Mutating a nanobody against a Thermoproteaceae nucleotidyl transferase domain protein

The target is a polymerase nucleotidyl transferase domain-containing protein from Thermoproteaceae.

Target sequence: MVNYDYLIEDARRRQDVFRNLDRYLRIIKEVVKSIDPNAEVYLFGSVAENRYALSSDIDVLVITNVDPGIILERLWKAGIEPPFEIHVRTPDKLTYYERFSKLIKV

Starting nanobody, numbered sequentially along its chain: QVQLQESGGGLVQAGGSLRLSCKASGITFRIRMMTWYRQAPGKERELVALIYSSGNADTVDSVKGRFTISRDNVQNTVYLEMNNLKPEDTAVYYCNARLSGPRGSYWGQGTQVTVSS

Co-folded model of the target and the binder:
């Protein structure tokens, strides 16, 4: 049932992302800011808390009033796909994340 | 081979509701994200909603408050609950699945939704 070639390729892709995380976060910030210069980008979740594994999602919070669809599709076109999990929220939601998560500004 | 089958489309009057389903079969990788797109005549395909395996979900502003995406991980099925439908929601609706693997994503064949005024 499981195709081992796909599992190996997934592992290689994930290793590349984690080894080059700063570069990917820079791409995320650049794309988001090109759409909304006032947007803010934060890393949160297990990666921000330094307790992640290669199987972990990389949780990114984008604070913007721009339609989530515009943000998400532009990020996908720039190669930002799983393991990245992109949360697009309006500024009024930032307080919730600050209360329940460690946020690292990108 | 991964296959996605949409269902639940049809003709409905404005103000009505529909529930679309997208069932994934032939899964050889963990599905990380499922999305709904739609394409109206003469327009480009556009994102409607997405849901990650974590349950984190988003909808585009044009359908926020009217459409809800959900998933059943046991059945490998994603749903789009569409309420208060408007003629401008008329389109072919497609589901897309992103897997952990080299292919990136898979598309369904689409289901027609027609909202009459």
């Amino acid at each position: 049932m499981v195709n081992y070639d796909y599992l190996i390729e997934d592992a290689r892709r994930r290793q590349d992302v984690f080894r080059n995380l700063d570069r990917y976060l820079r791409i995320i910030k650049e794309v988001v800011k090109s759409i909304d210069p006032n947007a803010e980008v934060y890393l949160f979740g297990s990666v921000a808390e330094n307790r992640y594994a290669l199987s972990s999602d990389i949780d990114v919070l984008v604070i913007t009033n721009v339609d989530p669809g515009i943000i998400l599709e532009r990020l996908w076109k720039a190669g930002i796909e799983p393991p990245f999990e992109i949360h697009v929220r309006t500024p009024d939601k930032l307080t919730y994340y600050e209360r329940f998560s460690k946020l690292i500004k990108v | 081979q991964v296959q996605l089958q949409e269902s639940g489309g049809g003709l409905v009057q404005a103000g009505g509701s529909l529930r679309l389903s997208c069932k994934a079969s032939g899964i050889t990788f963990r599905i990380r994200m499922m999305t709904w797109y739609r394409q109206a005549p003469g327009k480009e395909r556009e994102l409607v909603a997405l849901i990650y395996s974590s349950g984190n979900a988003d909808t585009v502003d044009s359908v926020k408050g009217r459409f809800t995406i959900s998933r059943d991980n046991v059945q490998n099925t994603v749903y789009l609950e569409m309420n208060n439908l408007k003629p401008e929601d008329t389109a072919v609706y497609y589901c897309n699945a992103r897997l952990s693997g080299p292919r990136g994503s898979y598309w369904g064949q689409g289901t027609q939704v027609t909202v009459s005024s």

The structures and outcomes described here are predicted by a model, and although plausible, none has been checked by experiment.

What does A57T do in the nanobody's CDR2? Prediction: the mutant is expected to be a much weaker binder than the reference, meaning the best design so far. A57 only grazes the target's R89, yet with threonine the model cannot place the nanobody reliably. So faint a contact does not explain the loss.

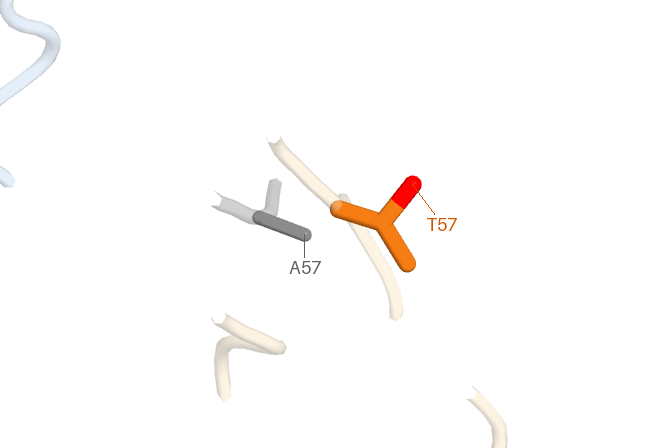
A57T with no target residue near enough to draw; close-ups show the old side chain in gray, the new in orange and target residues in blue. Throughout, dashed lines are the polar contacts of just the one model drawn; the discussion ignores those that don't recur across predictions.

What about D58Y, next door in CDR2? Prediction: binding is expected to stay about the same. D58 rests against the target's P68 and forms a salt bridge with R89. The nanobody docks differently with tyrosine, whose ring lies on the target's L72 and E73, perhaps making up for the lost charge pair.

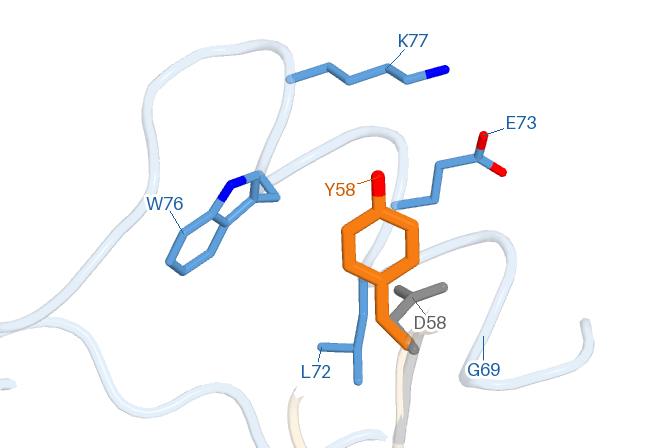
D58Y near target L72, E73 and W76, with the old binder overlaid on the new pose.

How does the CDR2 mutation N56R fare? Prediction: a weaker binder is expected. N56 hydrogen bonds to the target's E85, H87 and R89. Arginine forms a salt bridge with E85 and still leans on H87, but gives up the bonds to H87 and R89, while the nanobody's D58 loses touch with P68. A compact amide that can both donate and accept hydrogen bonds seems to suit this strand better.

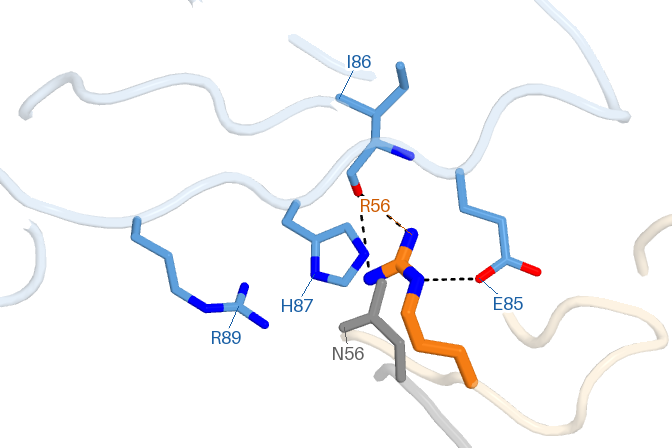
N56R beside target E85, H87 and R89.

What happens with A57V in CDR2? Prediction: this mutant is expected to be a stronger binder, and it becomes the reference. Valine, like alanine, only brushes the target's R89, and the nanobody's N56 even loses its hydrogen bond to E85, so the contacts do not account for the gain. Valine and threonine are similar in shape, which suggests that a nonpolar side chain matters here, possibly within the nanobody itself.

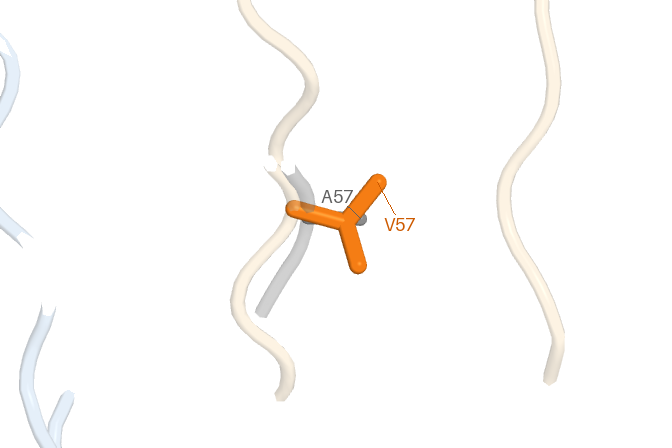
A57V, with no target residue close enough to show.

How does D58Y behave with V57 in place? Prediction: this time it is expected to make a much weaker binder. In this reference, D58 sits against the target's P68 and L72, hydrogen bonds to the backbone of V88 and pairs with R89. Tyrosine again changes the docking, landing on L72, E73 and W76. The aspartate now makes richer contacts, so there may be more to lose.

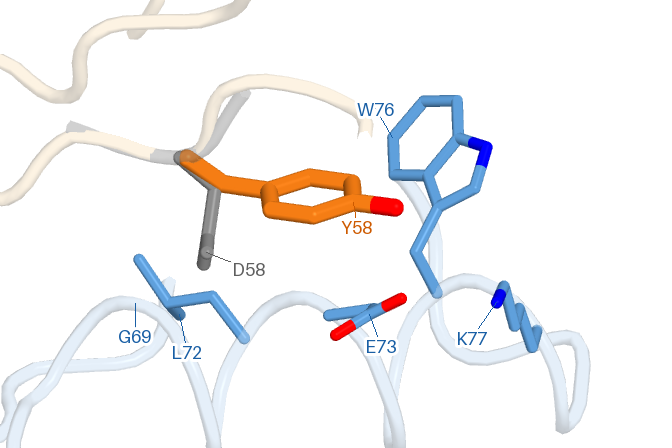
D58Y near target L72, E73 and W76, with the earlier binder superimposed on the new pose.

What if T28I in CDR1 is combined with V57T in CDR2? Prediction: the pair is expected to bind much more weakly. Position 28 moves from skimming the target's N3 to resting on V2, while position 57 still just reaches R89. The nanobody shifts: its Y52 gains contacts with H87 and V88 and its L47 with P68, but L47 and L50 both leave W76, and L50 also leaves L72. Losing that hydrophobic cover may be costly. Threonine at 57 fared poorly before, though this mutant cannot separate the two mutations.

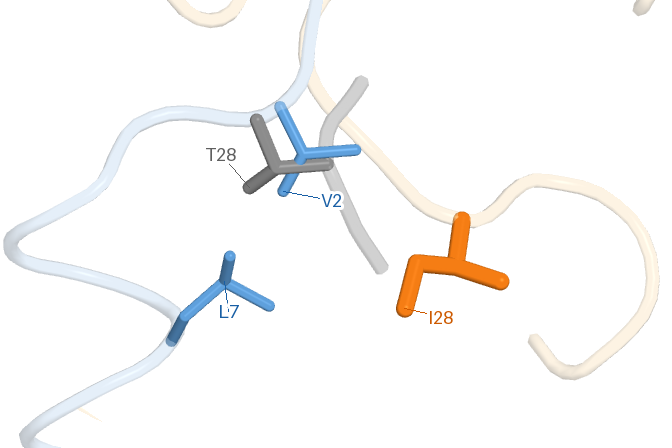
T28I near target V2 and L7, with the old binder laid over the new pose.

What comes of L50G in CDR2 with S100F in CDR3? Prediction: a much weaker binder is expected, and no dependable complex emerges. L50 covers the target's L72 and W76, and S100 lies at the edge of D10 and R13. Glycine removes a hydrophobic contact, while phenylalanine brings a bulky ring to charged residues. Either could be responsible.

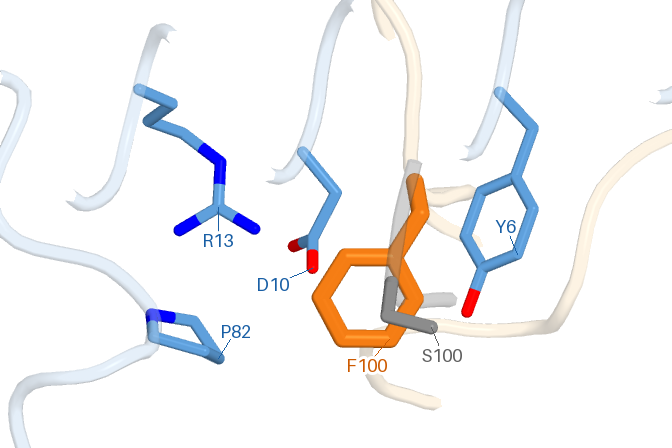
S100F among target Y6, D10, R13 and P82.

What about Y52E and N56R together in CDR2? Prediction: this mutant is expected to be far weaker, with its position on the target left uncertain. Y52 lies against the target's E85 and hydrogen bonds to the backbone of I86, and N56 bonds to H87 and R89. The mutations would put a negative charge near E85 and a positive one near R89, so repulsion may add to the lost bonds.

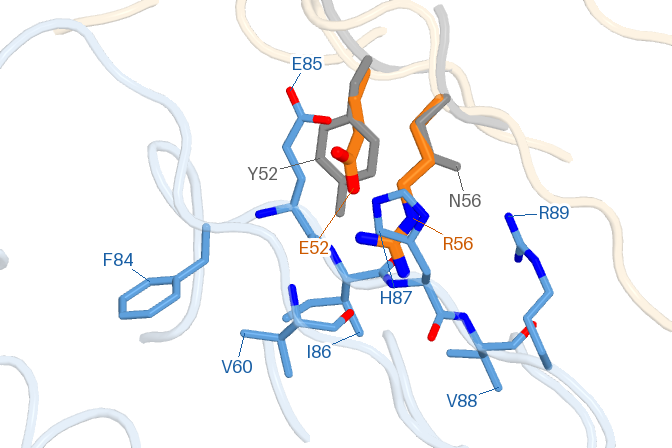
Y52E and N56R by target E85, I86, H87 and R89, overlaid on the reference pose.

How do M33F in CDR1 and N56Q in CDR2 work out? Prediction: much weaker binding is expected, and the model settles on no clear arrangement. The flexible M33 rests on the target's W76, where a rigid ring might fit less easily. Glutamine keeps the amide that N56 offers to H87 and R89, but holds it one carbon farther out. Their separate effects are unknown.

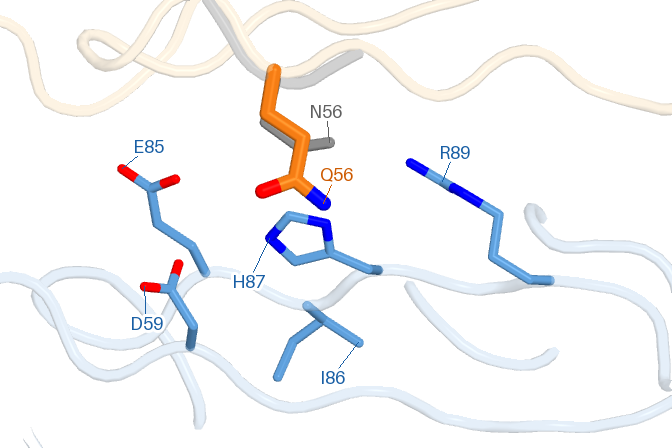
N56Q near target E85, H87 and R89, placed on the reference pose.

What is the effect of R32E in CDR1 plus S100D in CDR3? Prediction: the mutant is expected to be a weaker binder. R32 sits near a like charge, the target's R14, and glutamate turns this into a salt bridge while keeping contact with P82. The nanobody's V57 also gains a backbone hydrogen bond to R89. However, its R30 now approaches R14, and D100 grazes the acidic D10, where serine grazed both D10 and R13. Among such mixed charges, fixing one repulsion may just create others.

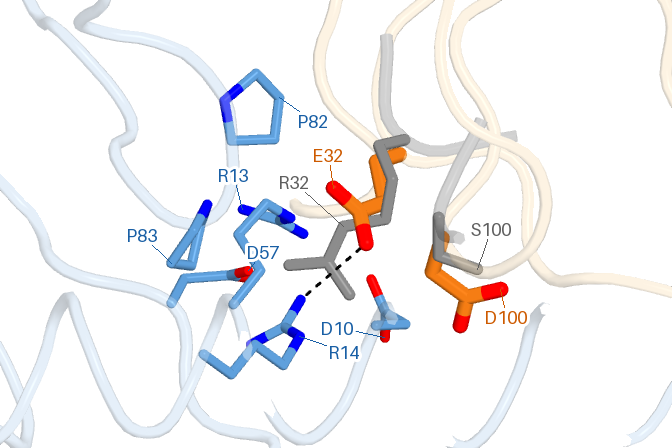
R32E and S100D near target D10, R13, R14 and P82.

What does Y52L do in CDR2? Prediction: it is expected to give a far weaker binder, with no trustworthy docking. Leucine is hydrophobic, but has neither the flat ring that Y52 lays on the target's E85 nor a hydroxyl to offer the backbone of I86.

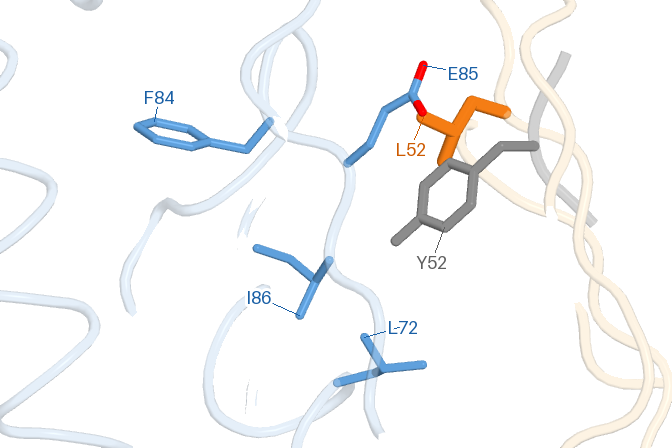
Y52L beside target L72, F84, E85 and I86.

And P102V in CDR3? Prediction: no real change in binding is expected, and the reference keeps proline. Both side chains rest on the target's Y6, so a small nonpolar group seems enough for this contact.

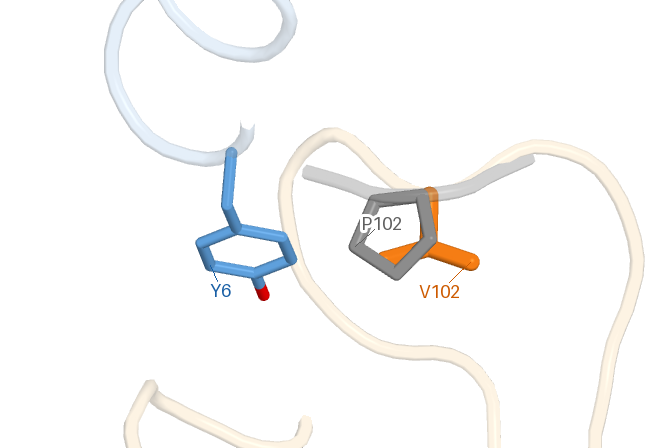
P102V next to target Y6.

How does R98Y in CDR3 turn out? Prediction: a much weaker binder is expected. R98 forms a salt bridge with the target's E81, which uncharged tyrosine cannot do. The ring settles on W76 instead, in a different binding arrangement, and apparently that aromatic contact does not compensate.

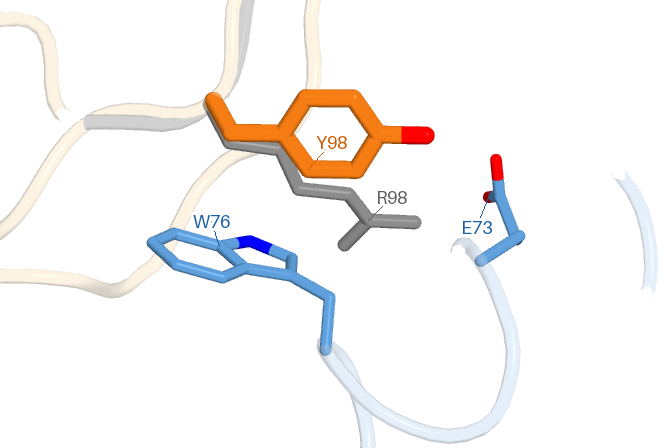
R98Y near target E73 and W76, with the old binder overlaid on the new pose.

What about Y52M in CDR2? Prediction: this mutant is expected to bind far more weakly, and its placement is unreliable. Methionine is longer and more pliable than leucine, but it too lacks tyrosine's ring against the target's E85 and hydroxyl for I86.

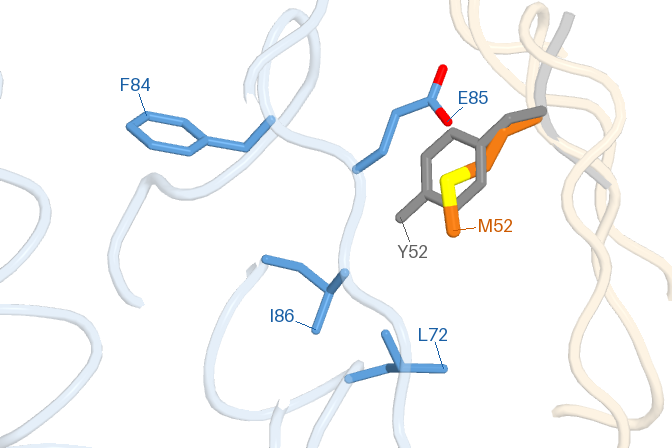
Y52M by target F84, E85 and I86, superimposed on the reference pose.

What follows from S54V and T59Y, both in CDR2? Prediction: the expected result is a much weaker binder, without a convincing complex. Valine cannot make the hydrogen bond from S54 to the target's E85, and tyrosine adds bulk where T59 only skims P68. The lost bond is a plausible cause, but neither mutation is tested alone.

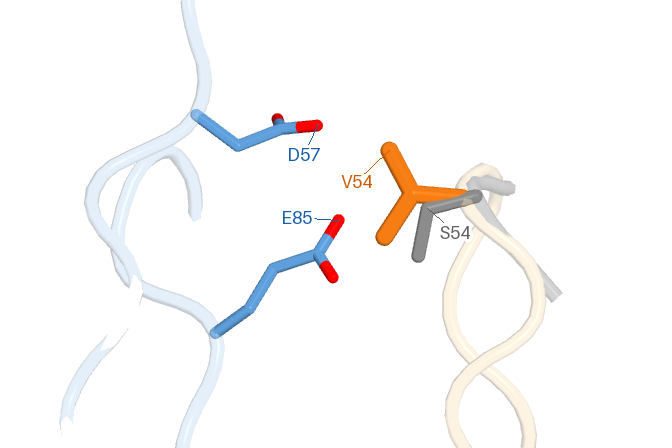
S54V near the target's D57 and E85, shown on the reference pose.

What does the CDR2 mutation Y52E do alone? Prediction: it is expected to be a much weaker binder, again with no firm placement. Glutamate would bring a like charge to the target's E85, and it cannot readily donate a hydrogen bond to I86. Since neutral leucine and methionine fare just as badly, losing tyrosine probably matters more than gaining the charge.

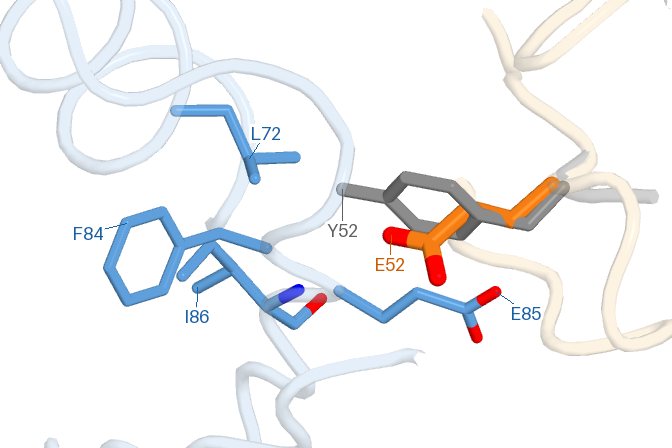
Y52E by target F84, E85 and I86, laid onto the reference pose.

How does N56L fare in CDR2? Prediction: far weaker binding is expected, and the model finds no reliable fit. Leucine is roughly asparagine's shape, but its side chain cannot hydrogen bond to the target's H87 or R89. Together with the arginine result, this points to a need for a short polar group.

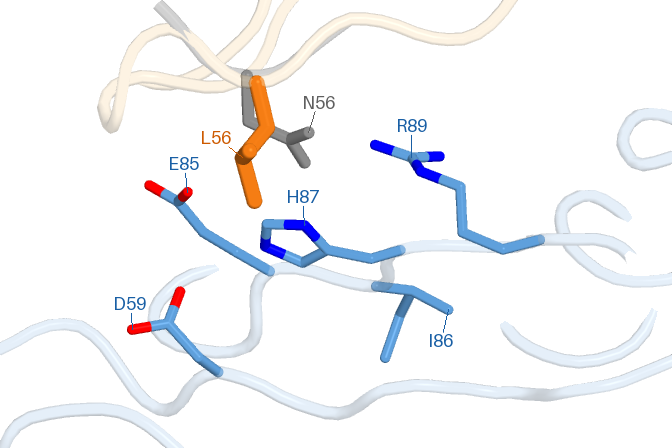
N56L near target E85, H87 and R89, overlaid on the reference pose.

What happens when T28I in CDR1 joins D58N in CDR2? Prediction: the mutant is expected to be a much stronger binder, and it becomes the reference. I28 makes no lasting target contact, where threonine grazed N3. N58 leaves the target's P68 and trades the R89 salt bridge for a hydrogen bond, but keeps L72 and bonds to the backbones of both I86 and V88. Unlike aspartate, its amide can donate as well as accept, which probably suits an exposed strand backbone. Elsewhere, the nanobody's V57 gains a backbone bond to R89 and its R30 meets Y6, while L50 loses L72. The contacts point toward N58, but the gain belongs to the pair.

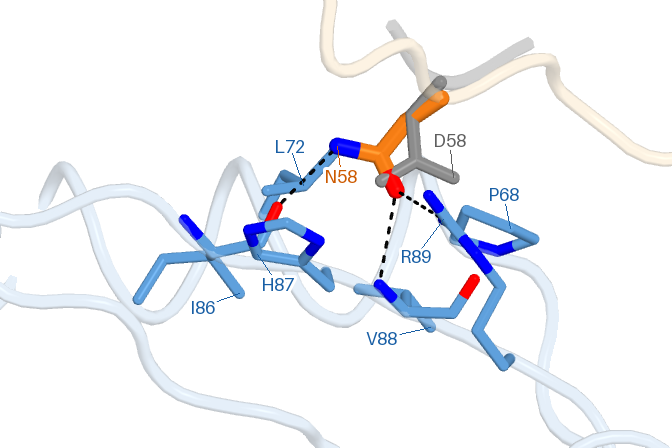
D58N among target L72, I86, V88 and R89.

What about S54G with N58Y in CDR2? Prediction: a much weaker binder is expected, with no well-defined complex. Glycine drops the hydroxyl that bonds to the target's E85, and tyrosine replaces the amide that links I86, V88 and R89. Both mutations remove hydrogen bonding groups facing the same strand, and either may contribute.

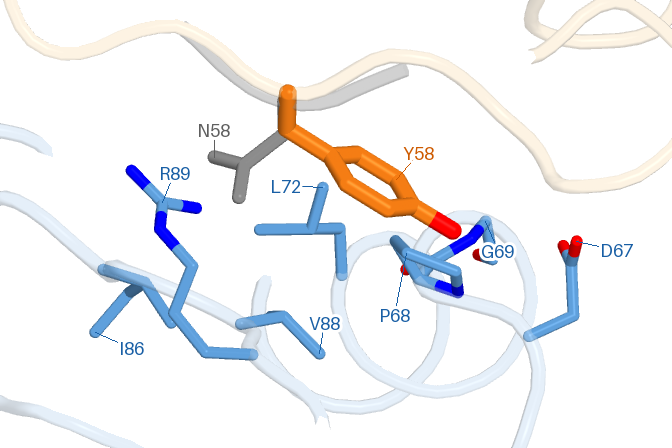
N58Y near target L72, I86, V88 and R89, placed on the reference pose.

The best design overall carries T28I, A57V and D58N. It is expected to be a much stronger binder than the starting nanobody, and its interface is modelled with confidence.

Best sequence: QVQLQESGGGLVQAGGSLRLSCKASGIIFRIRMMTWYRQAPGKERELVALIYSSGNVNTVDSVKGRFTISRDNVQNTVYLEMNNLKPEDTAVYYCNARLSGPRGSYWGQGTQVTVSS

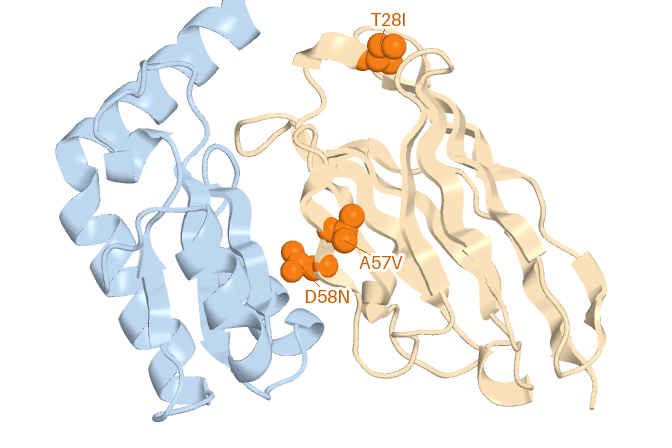
The whole complex, with the target in pale blue, the nanobody in pale orange and side chains that differ from the start as orange spheres.

The predictions favor a binder whose CDR2 hydrogen bonds along the target's strand from E85 to R89. That means tyrosine at 52 for E85 and the I86 backbone, and compact asparagines at 56 and 58 for H87, R89 and the strand's backbone. Nonpolar valine is preferred at 57. Serine at 54 bonds to E85 and looks worth keeping, although it is only ever changed alongside another residue.

Beside that strand, the modelled interface covers the target's W76 with the nanobody's hydrophobic M33, L47 and L50, and L47 also reaches L72. Toward the edges, the nanobody's R30, R32, S100 and P102 meet the target's Y6, P82, D10 and E9, respectively, and its framework D61 contacts D67. Position 102 tolerates valine.

The predictions argue against glutamate, leucine or methionine at 52, arginine or leucine at 56, threonine at 57, and tyrosine at 98 or, once V57 is present, at 58. They also caution against chasing salt bridges: the mutants that gain one with the target's E85 or R14 are expected to be weaker binders, while the best design gives up its charge pair with R89 and makes more hydrogen bonds to the target's backbone.